Tuning a helical minibinder against a Bacillota thioesterase-like protein

The starting design is an 82-residue minibinder that lays helices 2 and 3 against a fluoroacetyl-CoA-specific thioesterase-like domain-containing protein from Bacillota, with helix 4 alongside. All structures and outcomes here reflect a computer model's view of the interface rather than experiments.

Target: MNMMNKYVDLEKVVEESGLASTMKSGSLAVLATPQLAAWMEETACACIGQANDLTVEPEEQEAMTSVGTKLNLDHLKASPLGATIKVRATLTKVDGRKMEFWCEAWQGNDLIGQASHTRVMVDAAKFVNKTYGFKQ

Starting binder: MSERERMLRQLRGLAEGYAKDPKRAVREIRRLAFEDEEIPDEMASILMMFFIHANRSLEEAKEFMEELYEKATRALAAEAAQ

The predicted pose of the binder on its target:
């Protein structure tokens, strides 16, 4: 089972909504660290893929998804409004329901961020119901 | 029968069942992965890898299960030779 080094790249553009000044994660009009973190999580989710609809009927579908449990991000370089950022998530380990990723973000040839990231596969409905205290 | 041999027989059975009735097999795999707290971590990892392939395409899911069947069969033969 060769899952090592499976990766996904996504391209993102720094928009006003993702600036530190807008997100209140700082005062400067540069890419916010939490926005970069969100992009890395999104890219890891894309690497896992969509859990729905490949092999079961829609009305019988129990959605499978993942939740993030750890993100250790080094934001190495600031990026301006309008910059194009390539974000990569590489699946490095699968350990039971736990999945480990190495994430990188690039502006051209400049590495602007890197992270180790952990996600856990869960049944979406069960997870949400448990979080809200519902019994279904 | 050892715990490893039981796991390998169960994985081989899931792979064989997938070839015959993929929808039924996926339901059983989901039950094992998310409802059975007693499966070994190694088995859980393999079932999660199945879902990653299945999420990407039916062709990847089929190939994963064919490889799983072959690997489990070889591993069981190695266990019997000891």
């Amino acid at each position: 089972m060769n899952m090592m080094n499976k990766y996904v790249d996504l391209e993102k553009v720094v928009e006003e909504s993702g600036l530190a000044s807008t997100m209140k994660s700082g005062s400067l009009a540069v890419l916010a660290t939490p926005q970069l973190a969100a992009w890395m999580e999104e890219t890891a989710c894309a690497c896992i893929g969509q859990a729905n609809d490949l092999t079961v009927e829609p009305e019988e579908q129990e959605a499978m998804t993942s939740v993030g449990t750890k993100l250790n991000l080094d934001h190495l370089k600031a990026s301006p409004l309008g910059a194009t950022i390539k974000v990569r998530a590489t699946l490095t380990k699968v350990d039971g329901r736990k999945m480990e990723f190495w994430c990188e973000a690039w502006q051209g040839n400049d590495l602007i961020g890197q992270a180790s990231h952990t996600r856990v596969m869960v049944d979406a409905a069960k997870f949400v119901n448990k979080t809200y205290g519902f019994k279904q | 029968m050892s715990e490893r041999e039981r796991m390998l027989r169960q994985l081989r059975g899931l792979a064989e069942g997938y070839a015959k009735d993929p929808k039924r097999a996926v339901r059983e795999i989901r039950r094992l992965a998310f409802e059975d707290e007693e499966i070994p971590d190694e088995m859980a990892s393999i079932l999660m890898m199945f879902f990653i392939h299945a999420n990407r395409s039916l062709e990847e899911a089929k190939e994963f299960m064919e490889e799983l069947y072959e690997k489990a069969t070889r591993a069981l033969a190695a266990e019997a030779a000891q």

Binder helix 2 runs along the target's acidic loop around Glu57 and Glu60. Binder Phe34, Met48 and Phe51 cover a patch formed by target Met64, Arg97, Met99 and Met121, while helix 4 reaches the target's N-terminus. Each variant is compared with the parent, meaning the best design so far, and all changes are in the binder.

1. With p.Phe51Tyr and p.Arg56Tyr in helix 3, predicted affinity is about the same. Tyr51 still rests on target Met64, and Tyr56 stays against target Lys6. Removing the like-charge pairing there brings no net gain in this combination, and the parent stays.

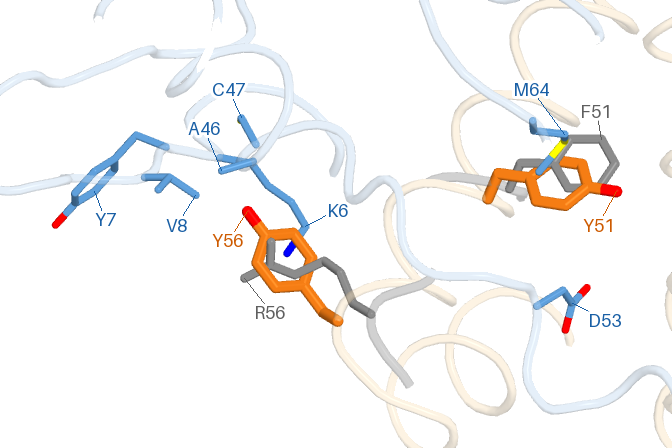
p.Arg56Tyr and p.Phe51Tyr near target Lys6 and Met64, with old side chains gray, new ones orange and target residues blue. Throughout, dashed lines are the polar contacts of just the one model drawn; a bond that most other predictions lack is treated as absent in the text.

2. Combining p.Asn55Arg and p.Glu60Ala leaves predicted binding essentially unchanged. Arg55 in helix 3 hydrogen-bonds to the target backbone at Gly49, Gln61 and Met64, while Ala60 in helix 4 gives up the salt bridge to target Lys6. Gain and loss may cancel; neither change is kept.

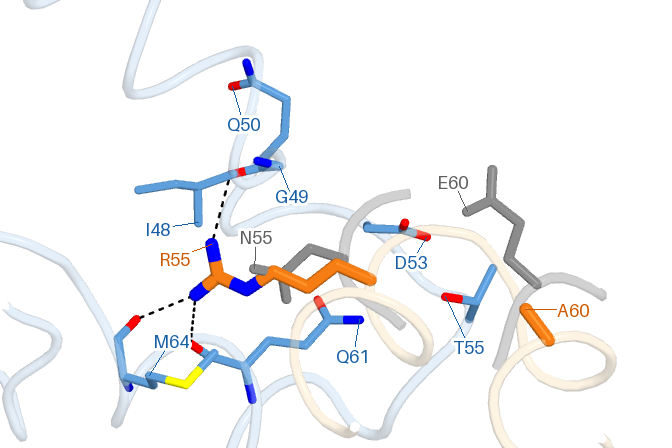
p.Asn55Arg and p.Glu60Ala with target Gly49, Gln61 and Met64.

3. The set p.Lys23Asn, p.Ser45Tyr, p.Ile52Tyr and p.Asn55Phe ranks far worse and is discarded. The model cannot place this binder reliably. Lys23 had paired with target Glu57, and the three new rings in helix 3 may crowd a face where smaller residues met target Gly96, Met99 and Gly49.

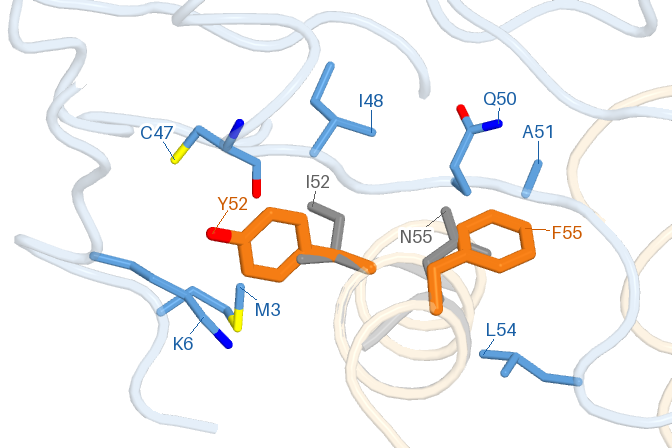
p.Asn55Phe and p.Ile52Tyr overlaid on the parent's pose, near target Met3, Ile48 and Gln50.

4. Together, p.Lys23Arg, p.Asp41Asn, p.Met48Phe and p.Phe51Leu are predicted to improve binding greatly, giving a new parent. In helix 3, Asn41 replaces a like-charge encounter with target Asp95 by a hydrogen bond. Phe48 covers target Gly96 as well as Arg97, Met99 and Met121, and Leu51 keeps target Met64. Arg23 trades its salt bridge for a hydrogen bond to the target Asp53 backbone. Charge relief and fuller packing plausibly help, though no change is isolated.

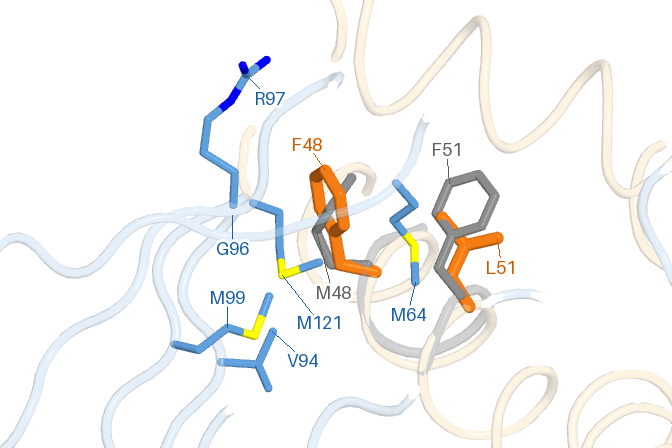
p.Met48Phe and p.Phe51Leu with target Met64, Gly96, Arg97, Met99 and Met121.

5. After p.Val26Ile and p.Phe48Leu, predicted affinity decreases sharply, and no dependable binding mode emerges. Val26 in helix 2 has no lasting contact in the parent, so suspicion falls on losing the Phe48 ring: leucine may underfill the patch around target Met99 and Met121. The parent stands.

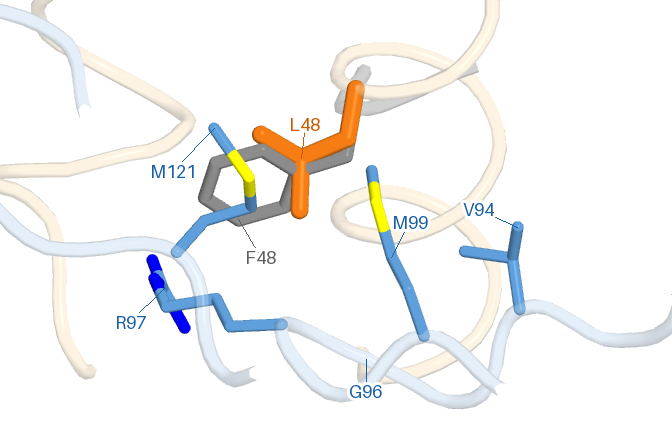
p.Phe48Leu with target Gly96, Arg97, Met99 and Met121.

6. The pair p.Arg30Pro and p.Lys71Leu weakens the modelled interaction and is dropped. Pro30 loses arginine's hydrogen bond to the target Glu60 backbone, and binder Arg23 and Arg27 lose polar contacts too, suggesting that proline distorts helix 2. Lys71 in helix 4 had only grazed target Met1.

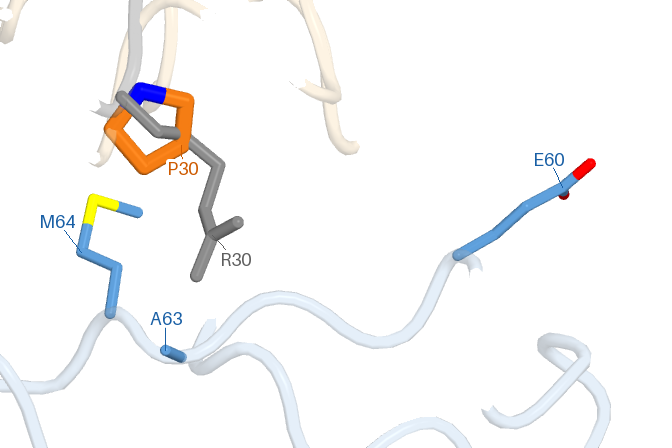
p.Arg30Pro beside target Glu60, Ala63 and Met64.

7. With p.Phe34Trp, p.Ser45Asp, p.Glu60Leu and p.Glu67Ser, predicted affinity is much lower. The placement is uncertain, so explanations are tentative. Tryptophan may not fit where Phe34 meets target Met64, Met121 and Val122, Asp45 puts negative charge near target Asp95, and serine may not reach target Met1 as Glu67 does. None is retained.

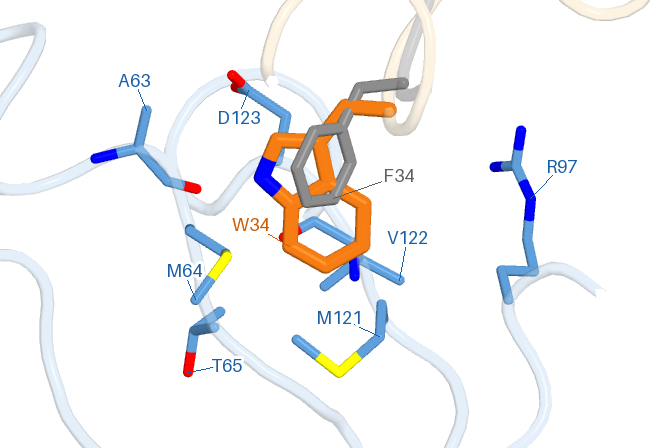
p.Phe34Trp superimposed on the parent's pose, near target Met64, Met121 and Val122.

8. Introducing p.Asn55Phe and p.Lys71Arg is predicted to impair binding, so the parent remains. Phe55 touches target Gly49 and Met64 but cannot reproduce asparagine's hydrogen bonds to the target Ile48 and Ala51 backbone. Position 71 only brushes target Met1 either way, making those lost bonds the likelier cause.

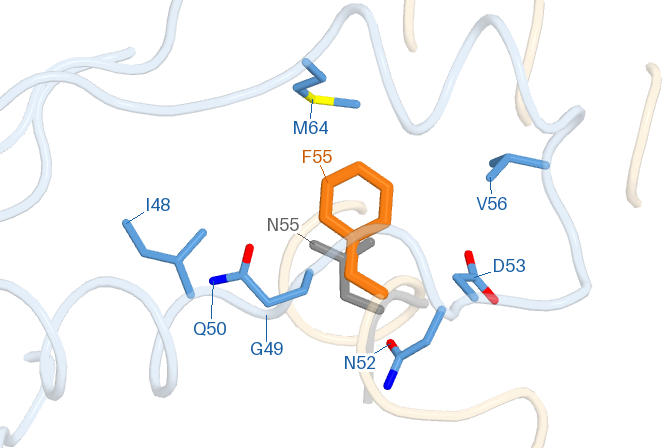
p.Asn55Phe among target Ile48, Gly49, Gln50 and Met64.

9. The variant carrying p.Ser45Met and p.His53Ile ranks much worse and is set aside. It finds no convincing position on the target. Both changes remove polar residues from helix 3: Ser45 hydrogen-bonds to the target Gly96 backbone, which methionine is poorly suited to do, and His53 lies against target Met3 and Lys6.

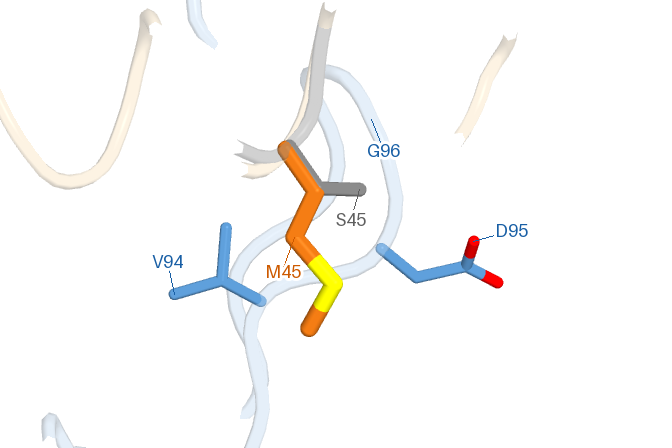
p.Ser45Met placed on the parent's pose, by target Val94, Asp95 and Gly96.

10. With p.Val26Leu and p.Arg27Ala in helix 2, the modelled interaction gets weaker. Leu26 reaches target Thr55 and Val56, but Ala27 forfeits the salt bridge to target Glu60, and binder Arg23 and Arg30 lose hydrogen bonds. The extra packing apparently cannot compensate, and the parent is kept.

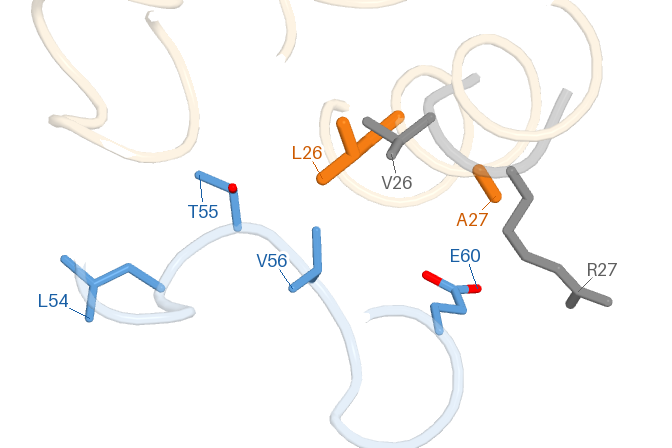
p.Val26Leu and p.Arg27Ala facing target Thr55, Val56 and Glu60.

11. Predicted affinity under p.Arg27Glu, p.Leu51Asp, p.Glu67Lys and p.Leu68Tyr falls steeply, ruling the variant out. No trustworthy complex is modelled. Glu27 would face the like charge of target Glu60, and Asp51 would press a carboxylate against nonpolar target Met64. The helix 4 changes also alter residues touching target Met1.

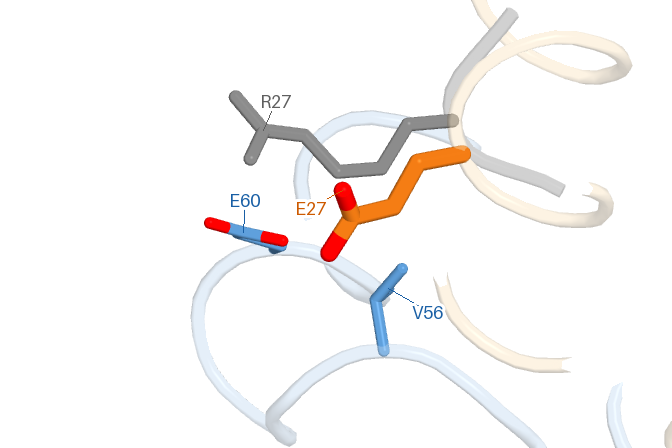
p.Arg27Glu near target Val56 and Glu60.

12. With p.Arg23Lys and p.Arg56His, predicted affinity increases, and this becomes the parent. The restored Lys23 keeps the hydrogen bond to the target Asp53 backbone and lies along target Leu54 and Thr55. His56 removes the like-charge pairing with target Lys6 and hydrogen-bonds to the target Cys47 backbone. Tyrosine also removed that charge in variant 1, so the new bond may matter more.

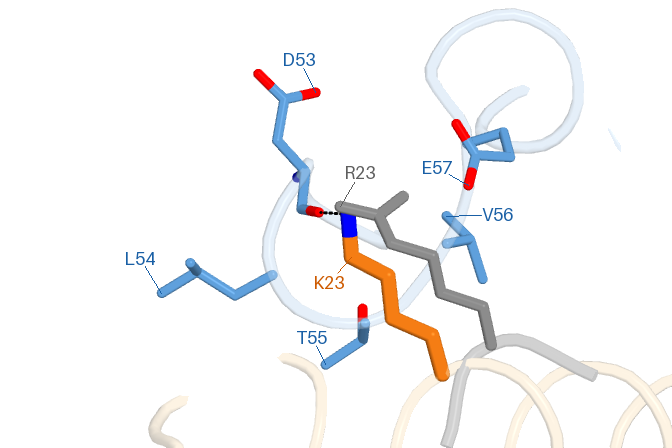
p.Arg23Lys along target Asp53, Leu54, Thr55 and Val56.

13. Pairing p.Ser45Phe with p.Ile52His is predicted to impair binding severely, and the model settles on no reliable arrangement. Phenylalanine lacks the hydroxyl that bonds to target Gly96, while histidine brings a polar ring to where Ile52 nestles against target Ile48 and Met99. Either could be responsible; both are dropped.

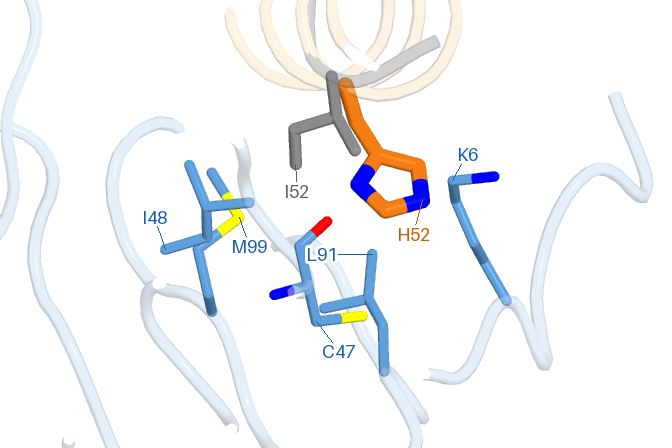
p.Ile52His overlaid on the parent's pose, near target Ile48, Leu91 and Met99.

14. The combination p.Val26Ala and p.Phe64Asp ranks worse, leaving the parent in place. Ala26 still touches target Thr55. In helix 4, Asp64 meets target Met1 where the ring had met Met3, and binder Lys23 loses its hydrogen bond. Reduced hydrophobic contact may contribute, although gains elsewhere blur the picture.

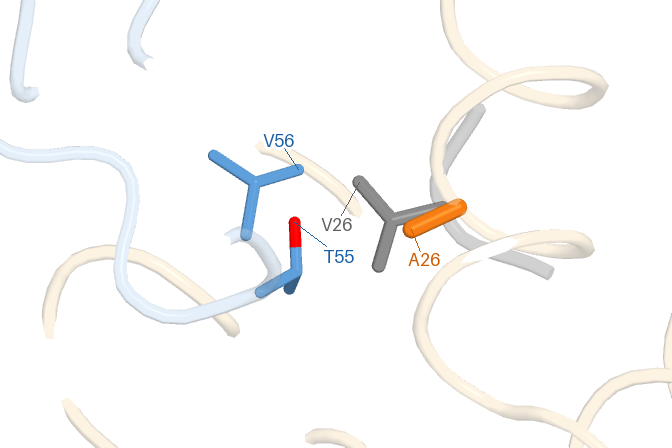
p.Val26Ala beside target Thr55 and Val56.

15. For p.Ser45His and p.Leu58Thr, predicted affinity is far lower, and neither is kept. His45 bonds to the target backbone at Val94 instead of Gly96, and Thr58 in helix 4 scarcely reaches target Leu54. Binder Arg27 also loses its salt bridge to target Glu60, suggesting that the binder shifts.

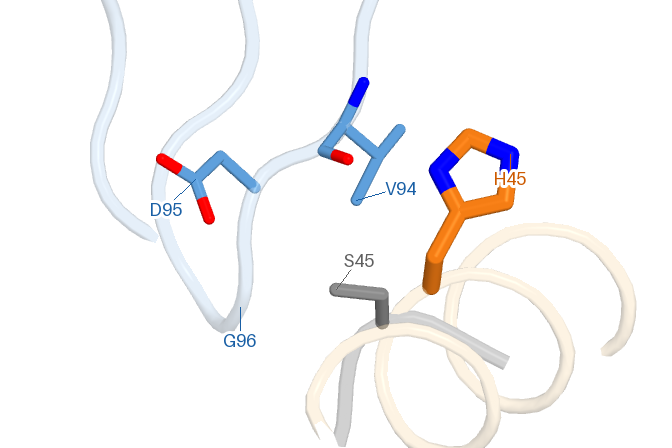
p.Ser45His against target Val94, Asp95 and Gly96.

16. With p.Ser45Asp and p.Asn55His, the modelled interaction gets much weaker, and the binder's placement is unresolved. These discarded changes alter backbone-binding residues at separate points on helix 3. Asp45 may repel target Asp95, and histidine may not match asparagine's bonds to target Ile48, Gly49 and Ala51.

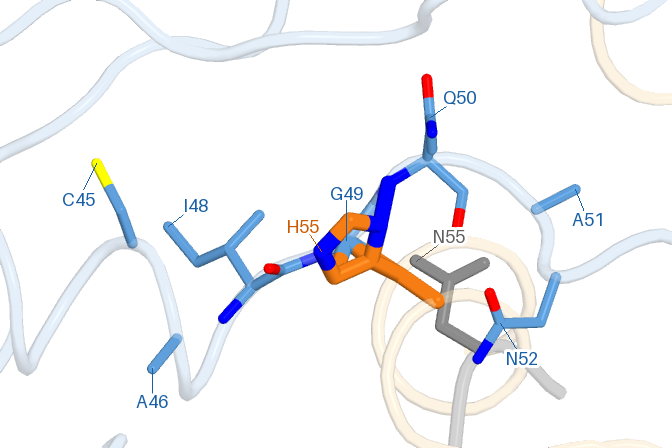
p.Asn55His near target Ile48, Gly49, Gln50 and Ala51.

17. The set p.Arg27Met, p.Arg30Glu, p.Ser45Thr and p.His56Gln brings a large decrease in predicted affinity and is not adopted. Thr45 and Gln56 preserve the hydrogen bonds to target Gly96 and Cys47. Met27 loses salt bridges to target Glu57 and Glu60, and Glu30 loses contact, so removing positive charge opposite the acidic loop is the likelier explanation.

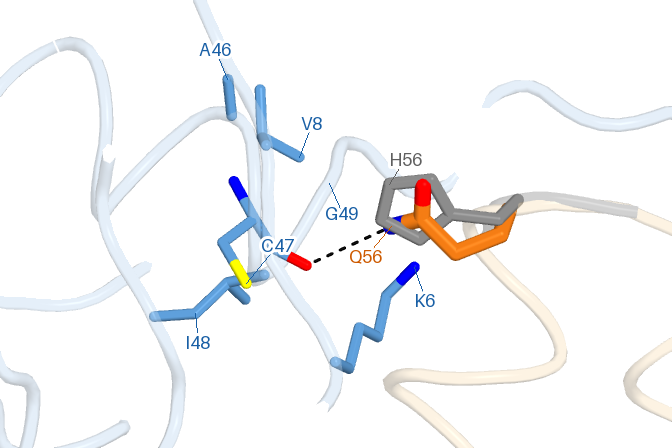
p.His56Gln with target Lys6, Cys47 and Ile48.

18. Adding p.Glu35Asp and p.Ala44Arg is predicted to improve binding, and both are kept. Position 35 in helix 2 makes no lasting contact before or after. Arg44 in helix 3 lies against target Gly96 and Arg97, where alanine only skimmed Gly96. Binder Glu37 gains a salt bridge to target Arg97, perhaps offsetting the repulsion between the arginines.

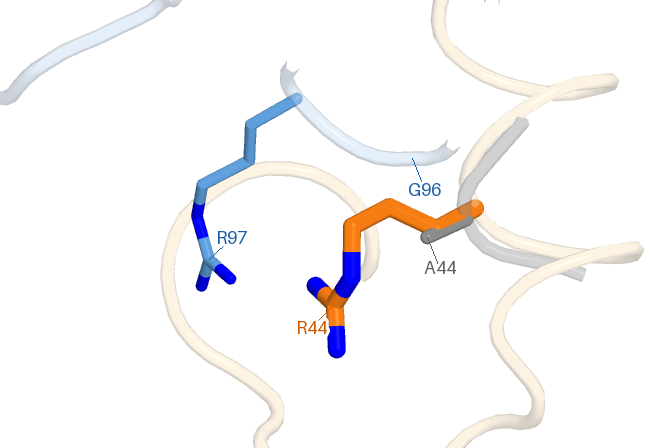
p.Ala44Arg beside target Gly96 and Arg97.

Variant 18 is the best overall, ranking far better than the start with a confidently modelled interface. It carries p.Glu35Asp, p.Asp41Asn, p.Ala44Arg, p.Met48Phe, p.Phe51Leu and p.Arg56His.

Final binder: MSERERMLRQLRGLAEGYAKDPKRAVREIRRLAFDDEEIPNEMRSILFMFLIHANHSLEEAKEFMEELYEKATRALAAEAAQ

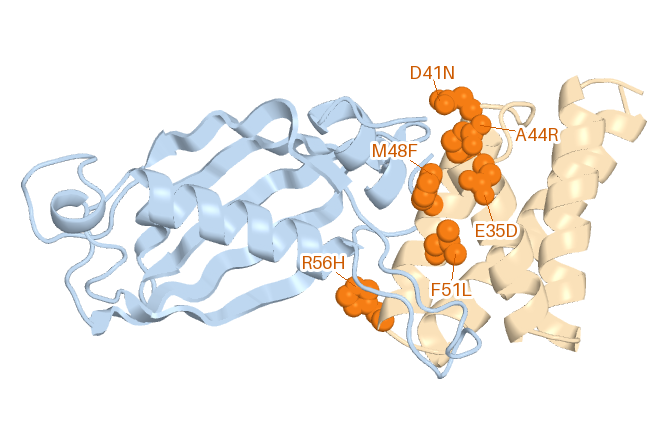
The final complex, with the target pale blue, the binder pale orange and side chains differing from the start as orange spheres.

Because the changes come in groups, individual preferences are inferences. The predictions favor a hydrophobic center, with binder Phe34, Phe48 and Leu51 covering the target's Met64, Met99 and Met121 patch, and Ile52 against target Ile48 and Leu91. Around it, they favor polar side chains: Asn41 for target Asp95, and Ser45, Asn55 and His56 for the target backbone at Gly96, Ile48 and Ala51, and Cys47. Positive Lys23, Arg27 and Arg30 suit the target's acidic loop, while Arg44 and Glu37 together engage target Arg97.

The predictions argue against acids at binder positions 27, 30, 51 and 64, proline in helix 2, leucine at 48, and rings at 55. Every variant replacing Ser45 ranks far worse, though always alongside other changes, so serine is the safest choice there.